# An antibody Fv against uroporphyrin-III C-methyltransferase

Our starting design was an antibody Fv modelled against uroporphyrin-III C-methyltransferase from Alphaproteobacteria, with its heavy chain lying across a target helix and its light chain reaching the neighbouring loops. All structures and binding effects here were computed, not measured.

Target: MAKQFDIDIARVHDEASDTDRTRLLVDRIWPRGIPKADLGHDDWIKDIAPTTELRKWFDHDPDKWREFRNRYLQELADNTDAVDRCLAWCRAGPVTLLFAAKDRDHNQAVVLRDYLKQRLKGSKS

Starting design: VH: QVQLVQSGAEVKKPGSSVKVSCKASGYNISSYLMHWVRQAPGQGLEWMGWIFIGYGRTQYNEKFKGRVTITADKSTSTAYMELSSLRSEDTAVYYCARLFGDLDYWGQGTTVTVSS VL: DIQMTQSPSSLSASVGDRVTITCKASQNSTTNAAWYQQKPGKAPKSLISSINDRESGVPSRFSGSGSGTDFTLTISSLQPEDFATYFCQQLIRTRVTFGQGTKVEIK

Modelled complex:
């Protein structure tokens, strides 16, 4: 059986538990109102986030979700270096992807989690 | 096939340095951490640190702080571990190993002997 | 630092015996444990990850269990090829700590 990978998502404002989970910030812009010393992140992988153009076009509009998801998946497919960096963390242990968006169901971390899980399904020795 | 091939055995004098290489093949090395672990004769396994070959990011066991340097050359798929200010207790077999949930592939080991 | 205290340090057993090796972490943790087998002159081989997940090709007589700080490797019916040294390992946010090892000798 293939190894299970443990990837979840959380808002940057959610209470951080004292856990053994790696915390990866996946926003391009540092979250407002959070000092860098307080986030408790292990890595800030800003290049994994949607391009500025895609983010501004989406503007958190749920009606654009399906197209946003398809376009962001295309960006991820072309973004080998940032994806490799995320995969290395996911292969090292449980990961939480941190995002700042208020909409917990329509943000880049949702898409990225699913994409990373799919990429890891093919990772057999 | 996933392979980790290490450089050959070395004999060193106290106070010198050693640099062990680990060449990876058969997988996308940029998406895995590479760990270094050593084992003194008749002793257990001791973790030294890791490198993310894709970006050169490292983390070290504090026991070796100031003496161990882990580097990589992405273009040759090779990681390096350098241990300085060698002492007799640094005599050990040094391993590289890939992290994928656990340490699933190991190099063959490099014996480093430190003696006068 | 987290320490892993492994016991026993060595044991002798007969073919067919049930063998139990324990490992205790110095800190309460949700981190999963792994187990390795090492035969003389060879690199360690992964047996079990995530407390109880057998690696591909590992015989079903090997099993892992545990929670919190206490972890166990069990060999349900010892075979001659199981002569080796066994190490537990804990992984916390990419940091690795090994137990001291348990040498299993076949009578």
């Amino acid at each position: 059986m293939a190894k299970q990978f443990d990837i979840d998502i959380a808002r940057v404002h959610d209470e951080a538990s004292d856990t053994d989970r790696t915390r990866l910030l996946v926003d391009r812009i540092w979250p407002r109102g959070i000092p860098k010393a307080d986030l408790g992140h292990d890595d800030w992988i800003k290049d994994i986030a949607p391009t500025t153009e895609l983010r501004k076009w989406f503007d958190h509009d749920p009606d654009k979700w399906r197209e946003f998801r398809n376009r962001y998946l295309q960006e991820l497919a072309d973004n080998t270096d940032a994806v490799d960096r995320c995969l290395a963390w996911c292969r090292a242990g449980p990961v939480t992807l941190l995002f700042a968006a208020k909409d917990r169901d329509h943000n880049q971390a949702v898409v990225l989690r699913d994409y990373l899980k799919q990429r890891l399904k093919g990772s057999k020795s | 096939q996933v392979q980790l091939v290490q450089s050959g055995a070395e004999v060193k004098k106290p106070g010198s340095s050693v640099k062990v290489s680990c060449k990876a093949s058969g997988y996308n090395i940029s998406s895995y951490l590479m760990h270094w672990v050593r084992q003194a004769p008749g002793q257990g396994l001791e973790w030294m640190g890791w490198i993310f070959i894709g970006y050169g990011r490292t983390q070290y066991n504090e026991k070796f702080k100031g003496r161990v340097t882990i580097t990589a050359d992405k273009s040759t798929s090779t990681a390096y571990m350098e241990l300085s200010s060698l002492r007799s207790e640094d005599t050990a077999v040094y391993y590289c190993a890939r992290l994928f949930g656990d340490l699933d592939y190991w190099g063959q080991g490099t014996t480093v002997t430190v003696s006068s | 630092d987290i320490q892993m205290t492994q016991s026993p340090s060595s044991l002798s057993a007969s073919v067919g015996d049930r063998v139990t090796i324990t490992c205790k972490a110095s800190q309460n943790s949700t981190t999963n444990a792994a187990w390795y087998q090492q035969k003389p002159g060879k690199a360690p081989k992964s047996l079990i990850s995530s407390i109880n997940d057998r690696e591909s090709g590992v015989p079903s007589r090997f099993s892992g269990s545990g929670s919190g700080t206490d972890f166990t490797l069990t060999i349900s019916s010892l075979q001659p090829e199981d002569f080796a040294t066994y190490f537990c390992q804990q992984l916390i946010r990419t940091r690795v700590t090994f137990g001291q090892g348990t040498k299993v000798e076949i009578k």

Numbering runs sequentially along each chain. The heavy-chain loops covered the target helix from D84 to A92, and CDR-H3 also reached both ends of the target chain. The light chain met target D20 and D42 on one side and K3 on the other.

## The helix and its flanking loops

We began with light-chain N32Y, in CDR-L1, and predicted binding was stronger. The asparagine had no steady partner, whereas the tyrosine lay against target G93 and P94, just past the helix. Glycine and proline offer a surface that a ring can cover, so the extra reach probably helped. The swap entered the working design.

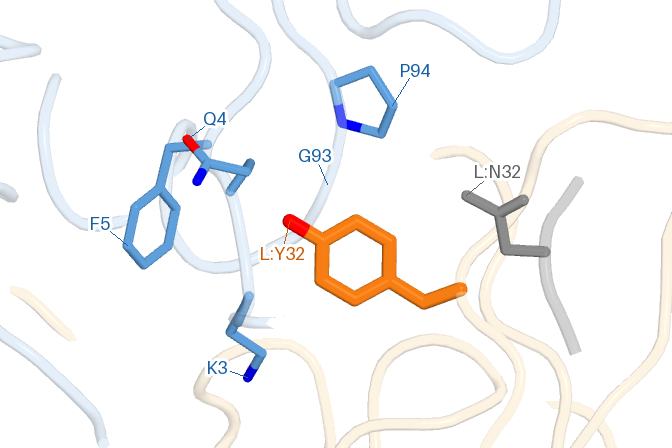
Light-chain N32Y near target G93 and P94, with the old side chain gray, the new one orange and target residues blue. Only one of the repeated predictions is pictured each time, with dashes for its possible hydrogen bonds; the text follows the consensus of the predictions, so the two can differ.

Next came heavy-chain L33I, in CDR-H1, which was predicted to be damaging. Its contact moved from target A92 to W89, and heavy-chain N28, S30 and S31 all let go of target D84. Branching closer to the backbone may have shifted the loop, at a cost that new light-chain contacts with target D20 did not repay.

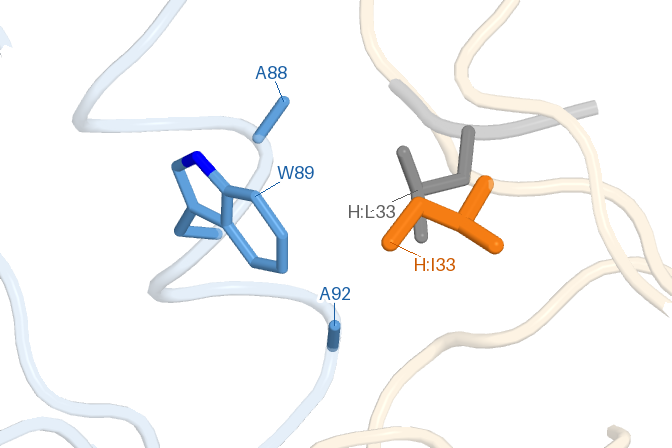
Heavy-chain L33I beside target A88, W89 and A92.

Light-chain Y32S was expected to give a weaker binder. Like the original asparagine, serine made no lasting contact, apparently being too short to reach target G93 and P94. Tyrosine stayed.

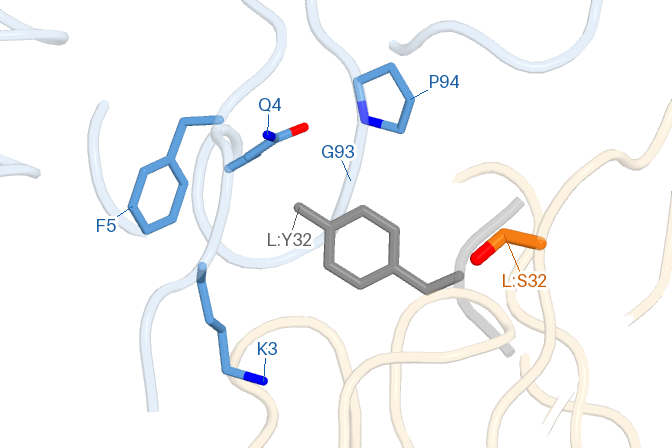
Light-chain Y32S near target G93 and P94.

With heavy-chain R57P, in CDR-H2, predicted binding weakened. Arginine had formed a salt bridge with target D43, hydrogen-bonded to the D42 backbone and leaned on W89. Proline only grazed target R85. Losing those interactions seemingly outweighed any relief from having two positive charges close together.

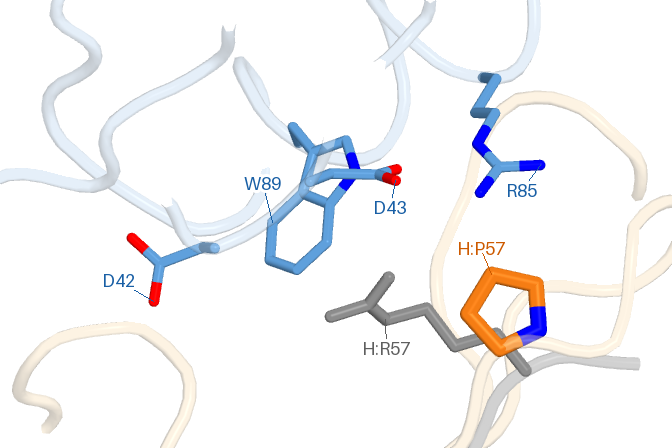
Heavy-chain R57P among target D42, D43, R85 and W89.

Heavy-chain S30N, in CDR-H1, was predicted to be advantageous and was carried forward. Both side chains rested against target D84, so the contacts did not explain the gain.

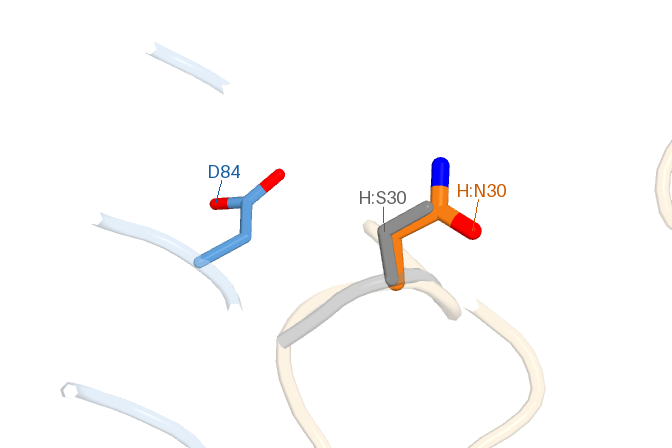
Heavy-chain S30N beside target D84.

Next door, heavy-chain S31A left predicted binding about the same. Alanine kept the contact with target D84 and the backbone hydrogen bond to R91, losing only the side-chain bond to R91. That hydroxyl therefore looked dispensable, although the working design retained serine.

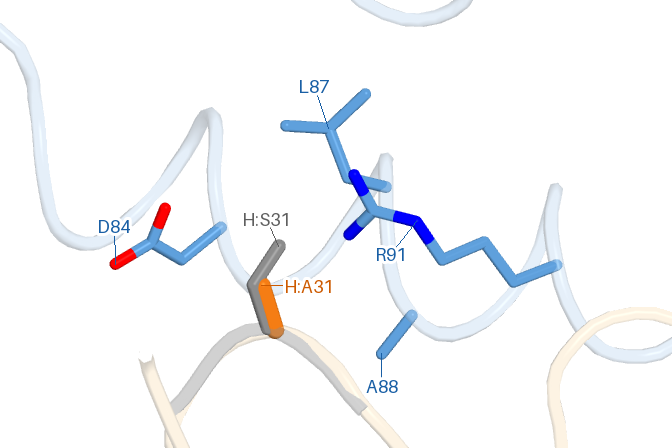
Heavy-chain S31A near target D84 and R91.

## The charged patches and the target's termini

The next round combined heavy-chain R57K with light-chain Y32N and I92R, and the result was expected to be a weaker binder. Lysine kept the hydrogen bond to the target D42 backbone but lost the D43 salt bridge. Asparagine gave up target G93 and P94, while the new CDR-L3 arginine gained a salt bridge to target D20. Undoing the earlier tyrosine swap plausibly contributed, but this round could not apportion the blame. None of the three was kept.

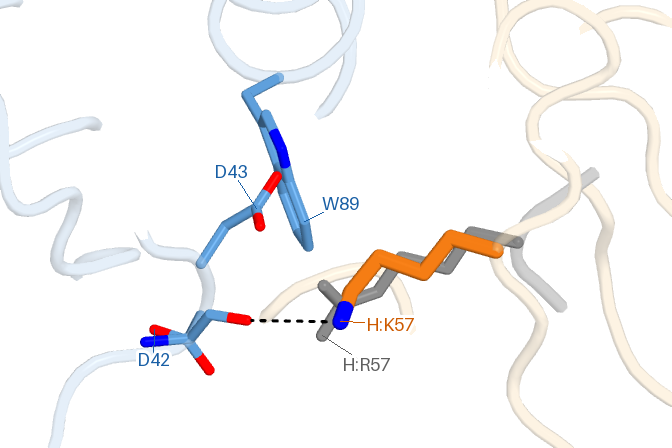
Heavy-chain R57K near target D42, D43 and W89.

Light-chain S56G, in CDR-L2, was predicted to be tolerated, with no real change, and was not adopted. Serine had only brushed target M1 and glycine had no stable contact, so there was probably little to lose.

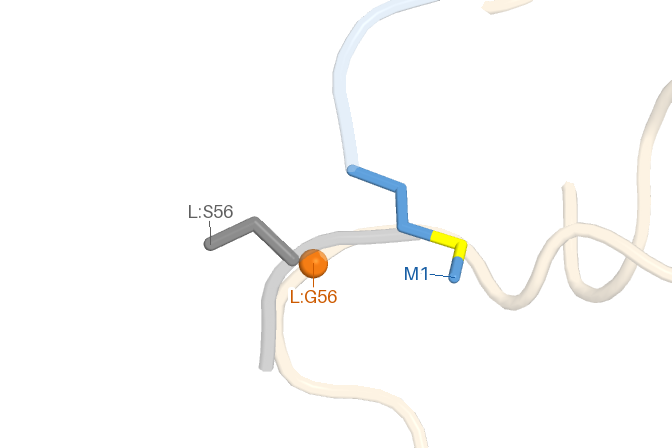
Light-chain S56G near target M1.

With light-chain R93Q, in CDR-L3, predicted binding was far weaker. Arginine had tied two target loops together, hydrogen-bonding to the backbones of R21 and G40 and forming a salt bridge with D42. Glutamine managed only a bond to the target T19 backbone and a contact with D20. This site appeared to need arginine's charge and its several hydrogen-bond donors, despite target R23 nearby. Arginine stayed.

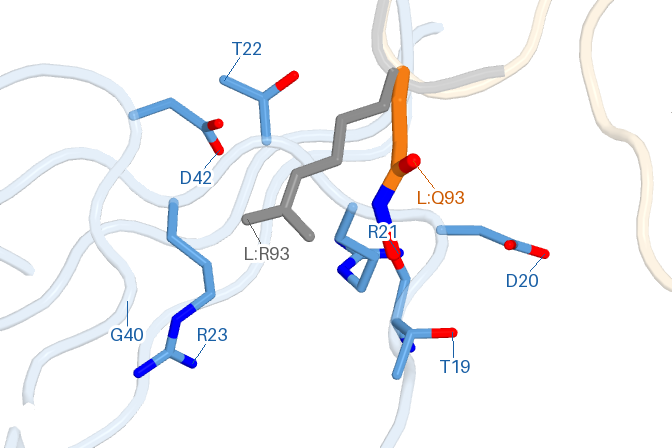
Light-chain R93Q among target T19, D20, R21, G40 and D42.

Heavy-chain Y105W, at the end of CDR-H3, made little difference to predicted binding and was left behind. Tyrosine had just skimmed target S125, and the larger ring found no steady partner.

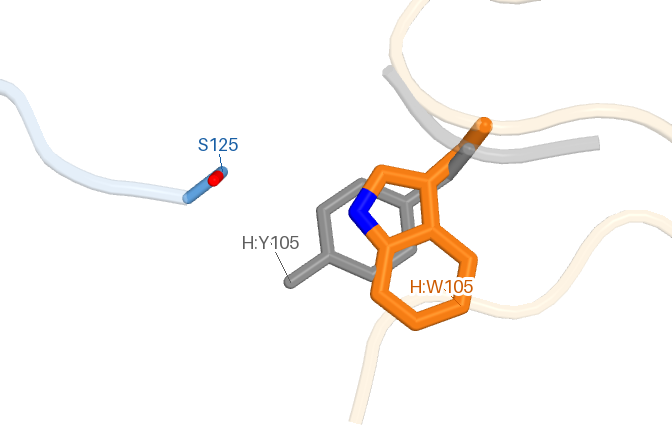
Heavy-chain Y105W near target S125.

Light-chain E55W, in CDR-L2, was predicted to be damaging. Glutamate had formed salt bridges with target K3 and K124. Tryptophan lay against K124 but could pair with neither charge, and light-chain Y32 also slipped off target P94. A negative charge seemed the better match for these lysines, and glutamate remained.

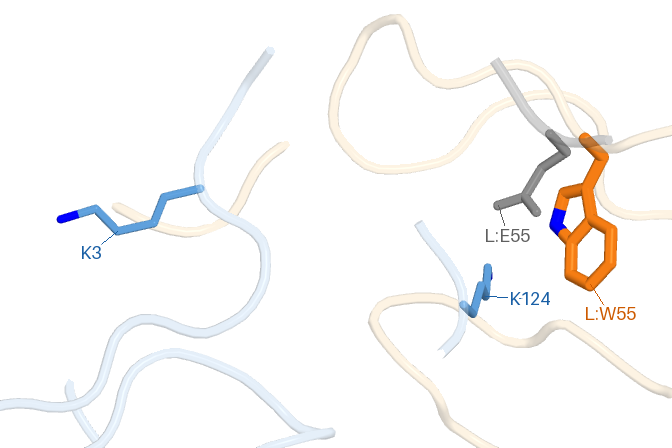
Light-chain E55W near target K3 and K124.

Heavy-chain G101Q, in CDR-H3, strengthened predicted binding and joined the working design. The backbone hydrogen bond to target R91 survived, while the new side chain settled against target K3 and F5 and bonded to the Q4 backbone. Nearby contacts rearranged too: light-chain S49 gained a hydrogen bond to target K3 as heavy-chain F100 lost one. Glutamine probably filled space that glycine had left empty, with an amide well suited to exposed backbone.

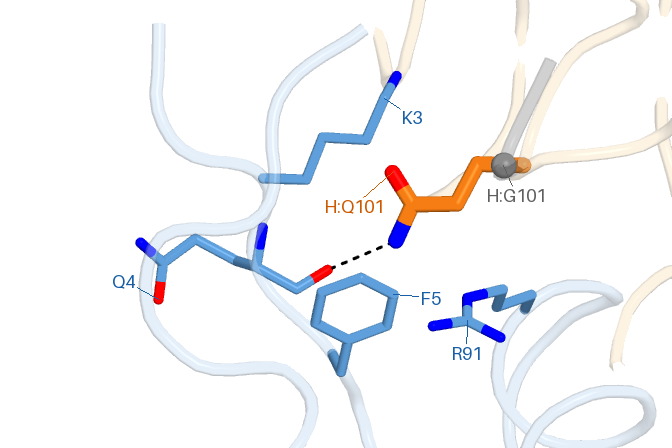
Heavy-chain G101Q among target K3, Q4, F5 and R91.

## The helix face and its rim

Heavy-chain F52A and Y55F arrived together with light-chain V96I, giving what was expected to be a stronger binder. In CDR-H2, alanine surrendered the old ring's contacts with target R85 and A88. Heavy-chain F55 now spanned target R85, A88 and W89, where tyrosine had met only R85. Heavy-chain S31 also gained a backbone bond to target A88, while losing its bond to the D84 backbone. Light-chain position 96 had no steady target contact before or after. Removing one ring may have let the other settle onto the helix, but no swap was tested alone. All three were carried forward.

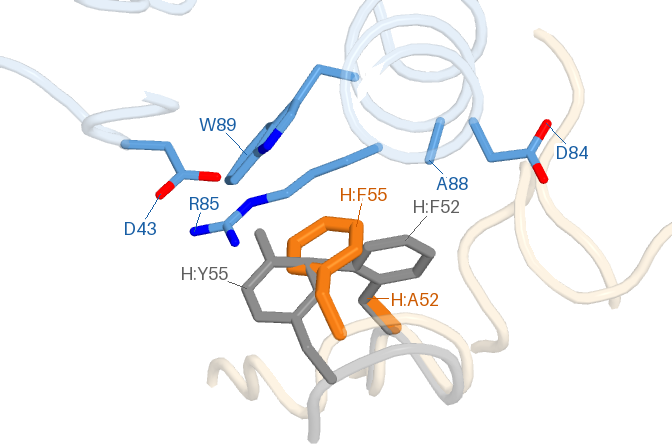
Heavy-chain Y55F and F52A near target R85, A88 and W89.

Light-chain Y32E was predicted to be tolerated, with binding essentially level. Glutamate lost target G93 but still reached P94, which neither asparagine nor serine had done. This suggested that reaching the proline mattered more than having an aromatic ring. The working design kept tyrosine.

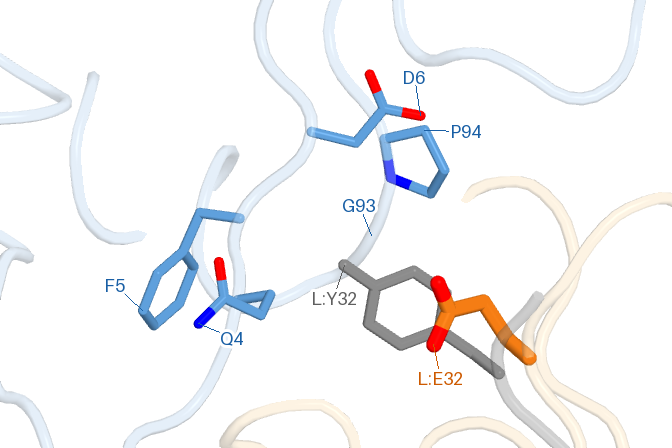
Light-chain Y32E near target G93 and P94.

After heavy-chain F100L, in CDR-H3, predicted binding was much the same. Leucine held on to target K3, F5 and R91 while releasing S123 and S125, so those contacts with the tail probably added little. Phenylalanine was retained.

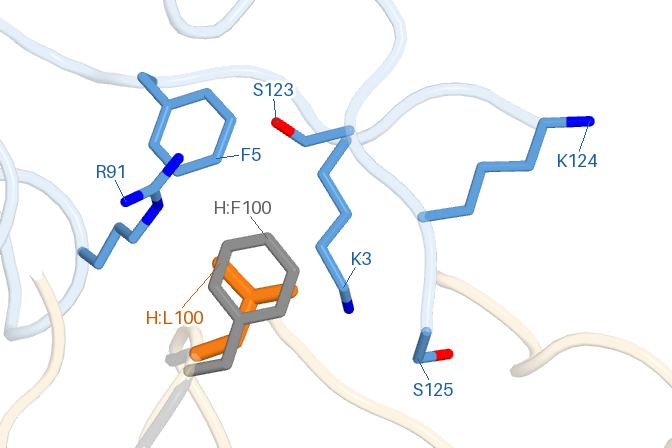
Heavy-chain F100L among target K3, F5, R91, S123 and S125.

Heavy-chain S31Y was expected to make a weaker binder. Tyrosine reached target L87 and hydrogen-bonded to R119, but the backbone bond to target A88 and the side-chain bond to R91 disappeared, as did the bond from heavy-chain N28 to target D84. Since alanine had been tolerated earlier, bulk disturbing the loop was a likelier cause than the loss of serine's hydroxyl. The swap was dropped.

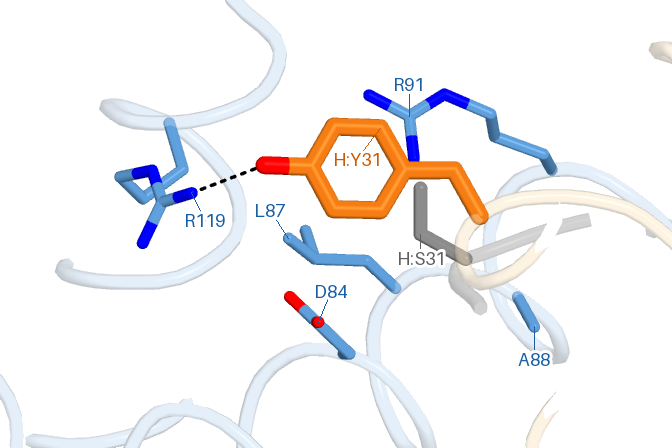
Heavy-chain S31Y near target D84, L87, A88, R91 and R119.

Heavy-chain D102T, in CDR-H3, was predicted to be neutral and was not taken up. Aspartate had formed a salt bridge with target K3 in the starting design, but by now it made only glancing contact, as did threonine.

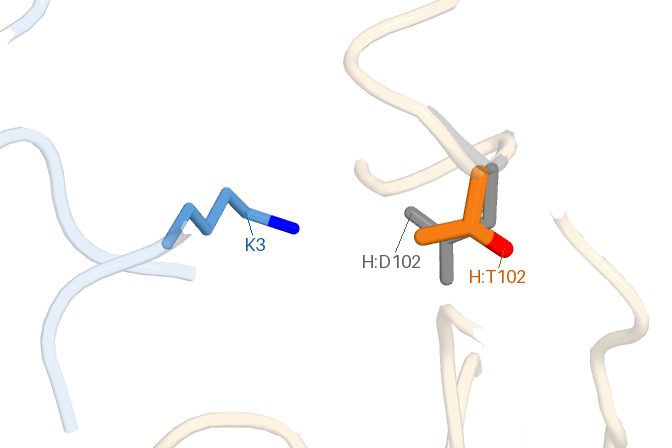
Heavy-chain D102T near target K3.

## The whole interface

The best design overall carried heavy-chain S30N, F52A, Y55F and G101Q, with light-chain N32Y and V96I. Its predicted binding was far stronger than at the start, and its interface was modelled with confidence.

Final design: VH: QVQLVQSGAEVKKPGSSVKVSCKASGYNINSYLMHWVRQAPGQGLEWMGWIAIGFGRTQYNEKFKGRVTITADKSTSTAYMELSSLRSEDTAVYYCARLFQDLDYWGQGTTVTVSS VL: DIQMTQSPSSLSASVGDRVTITCKASQNSTTYAAWYQQKPGKAPKSLISSINDRESGVPSRFSGSGSGTDFTLTISSLQPEDFATYFCQQLIRTRITFGQGTKVEIK

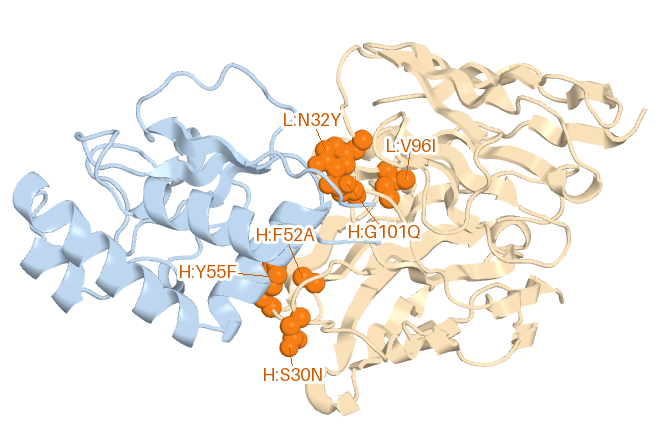
The final complex, with the target pale blue, the binder pale orange and side chains that differ from the start as orange spheres.

So what did this target want? Along its helix, the predictions favored a close fit: asparagine at heavy-chain 30, a small residue at 31, leucine at 33, and phenylalanine at 55 in the company of heavy-chain A52 and light-chain I96. Beyond the helix, they favored a side chain at light-chain 32 that could reach target P94, and glutamine at heavy-chain 101 to engage target K3 through F5.

At the charged patches, they favored opposite charges: above all light-chain R93 facing target D42, then heavy-chain R57 facing target D43 and light-chain E55 facing target K3. Heavy-chain 100 accepted either hydrophobic residue tried, and the peripheral heavy-chain 102 and 105 and light-chain 56 were indifferent to their swaps. The changes to avoid, by these predictions, were removing those salt bridges, shortening light-chain 32 until it lost contact, and disturbing CDR-H1 with bulk at heavy-chain 31 or branching near the backbone at 33.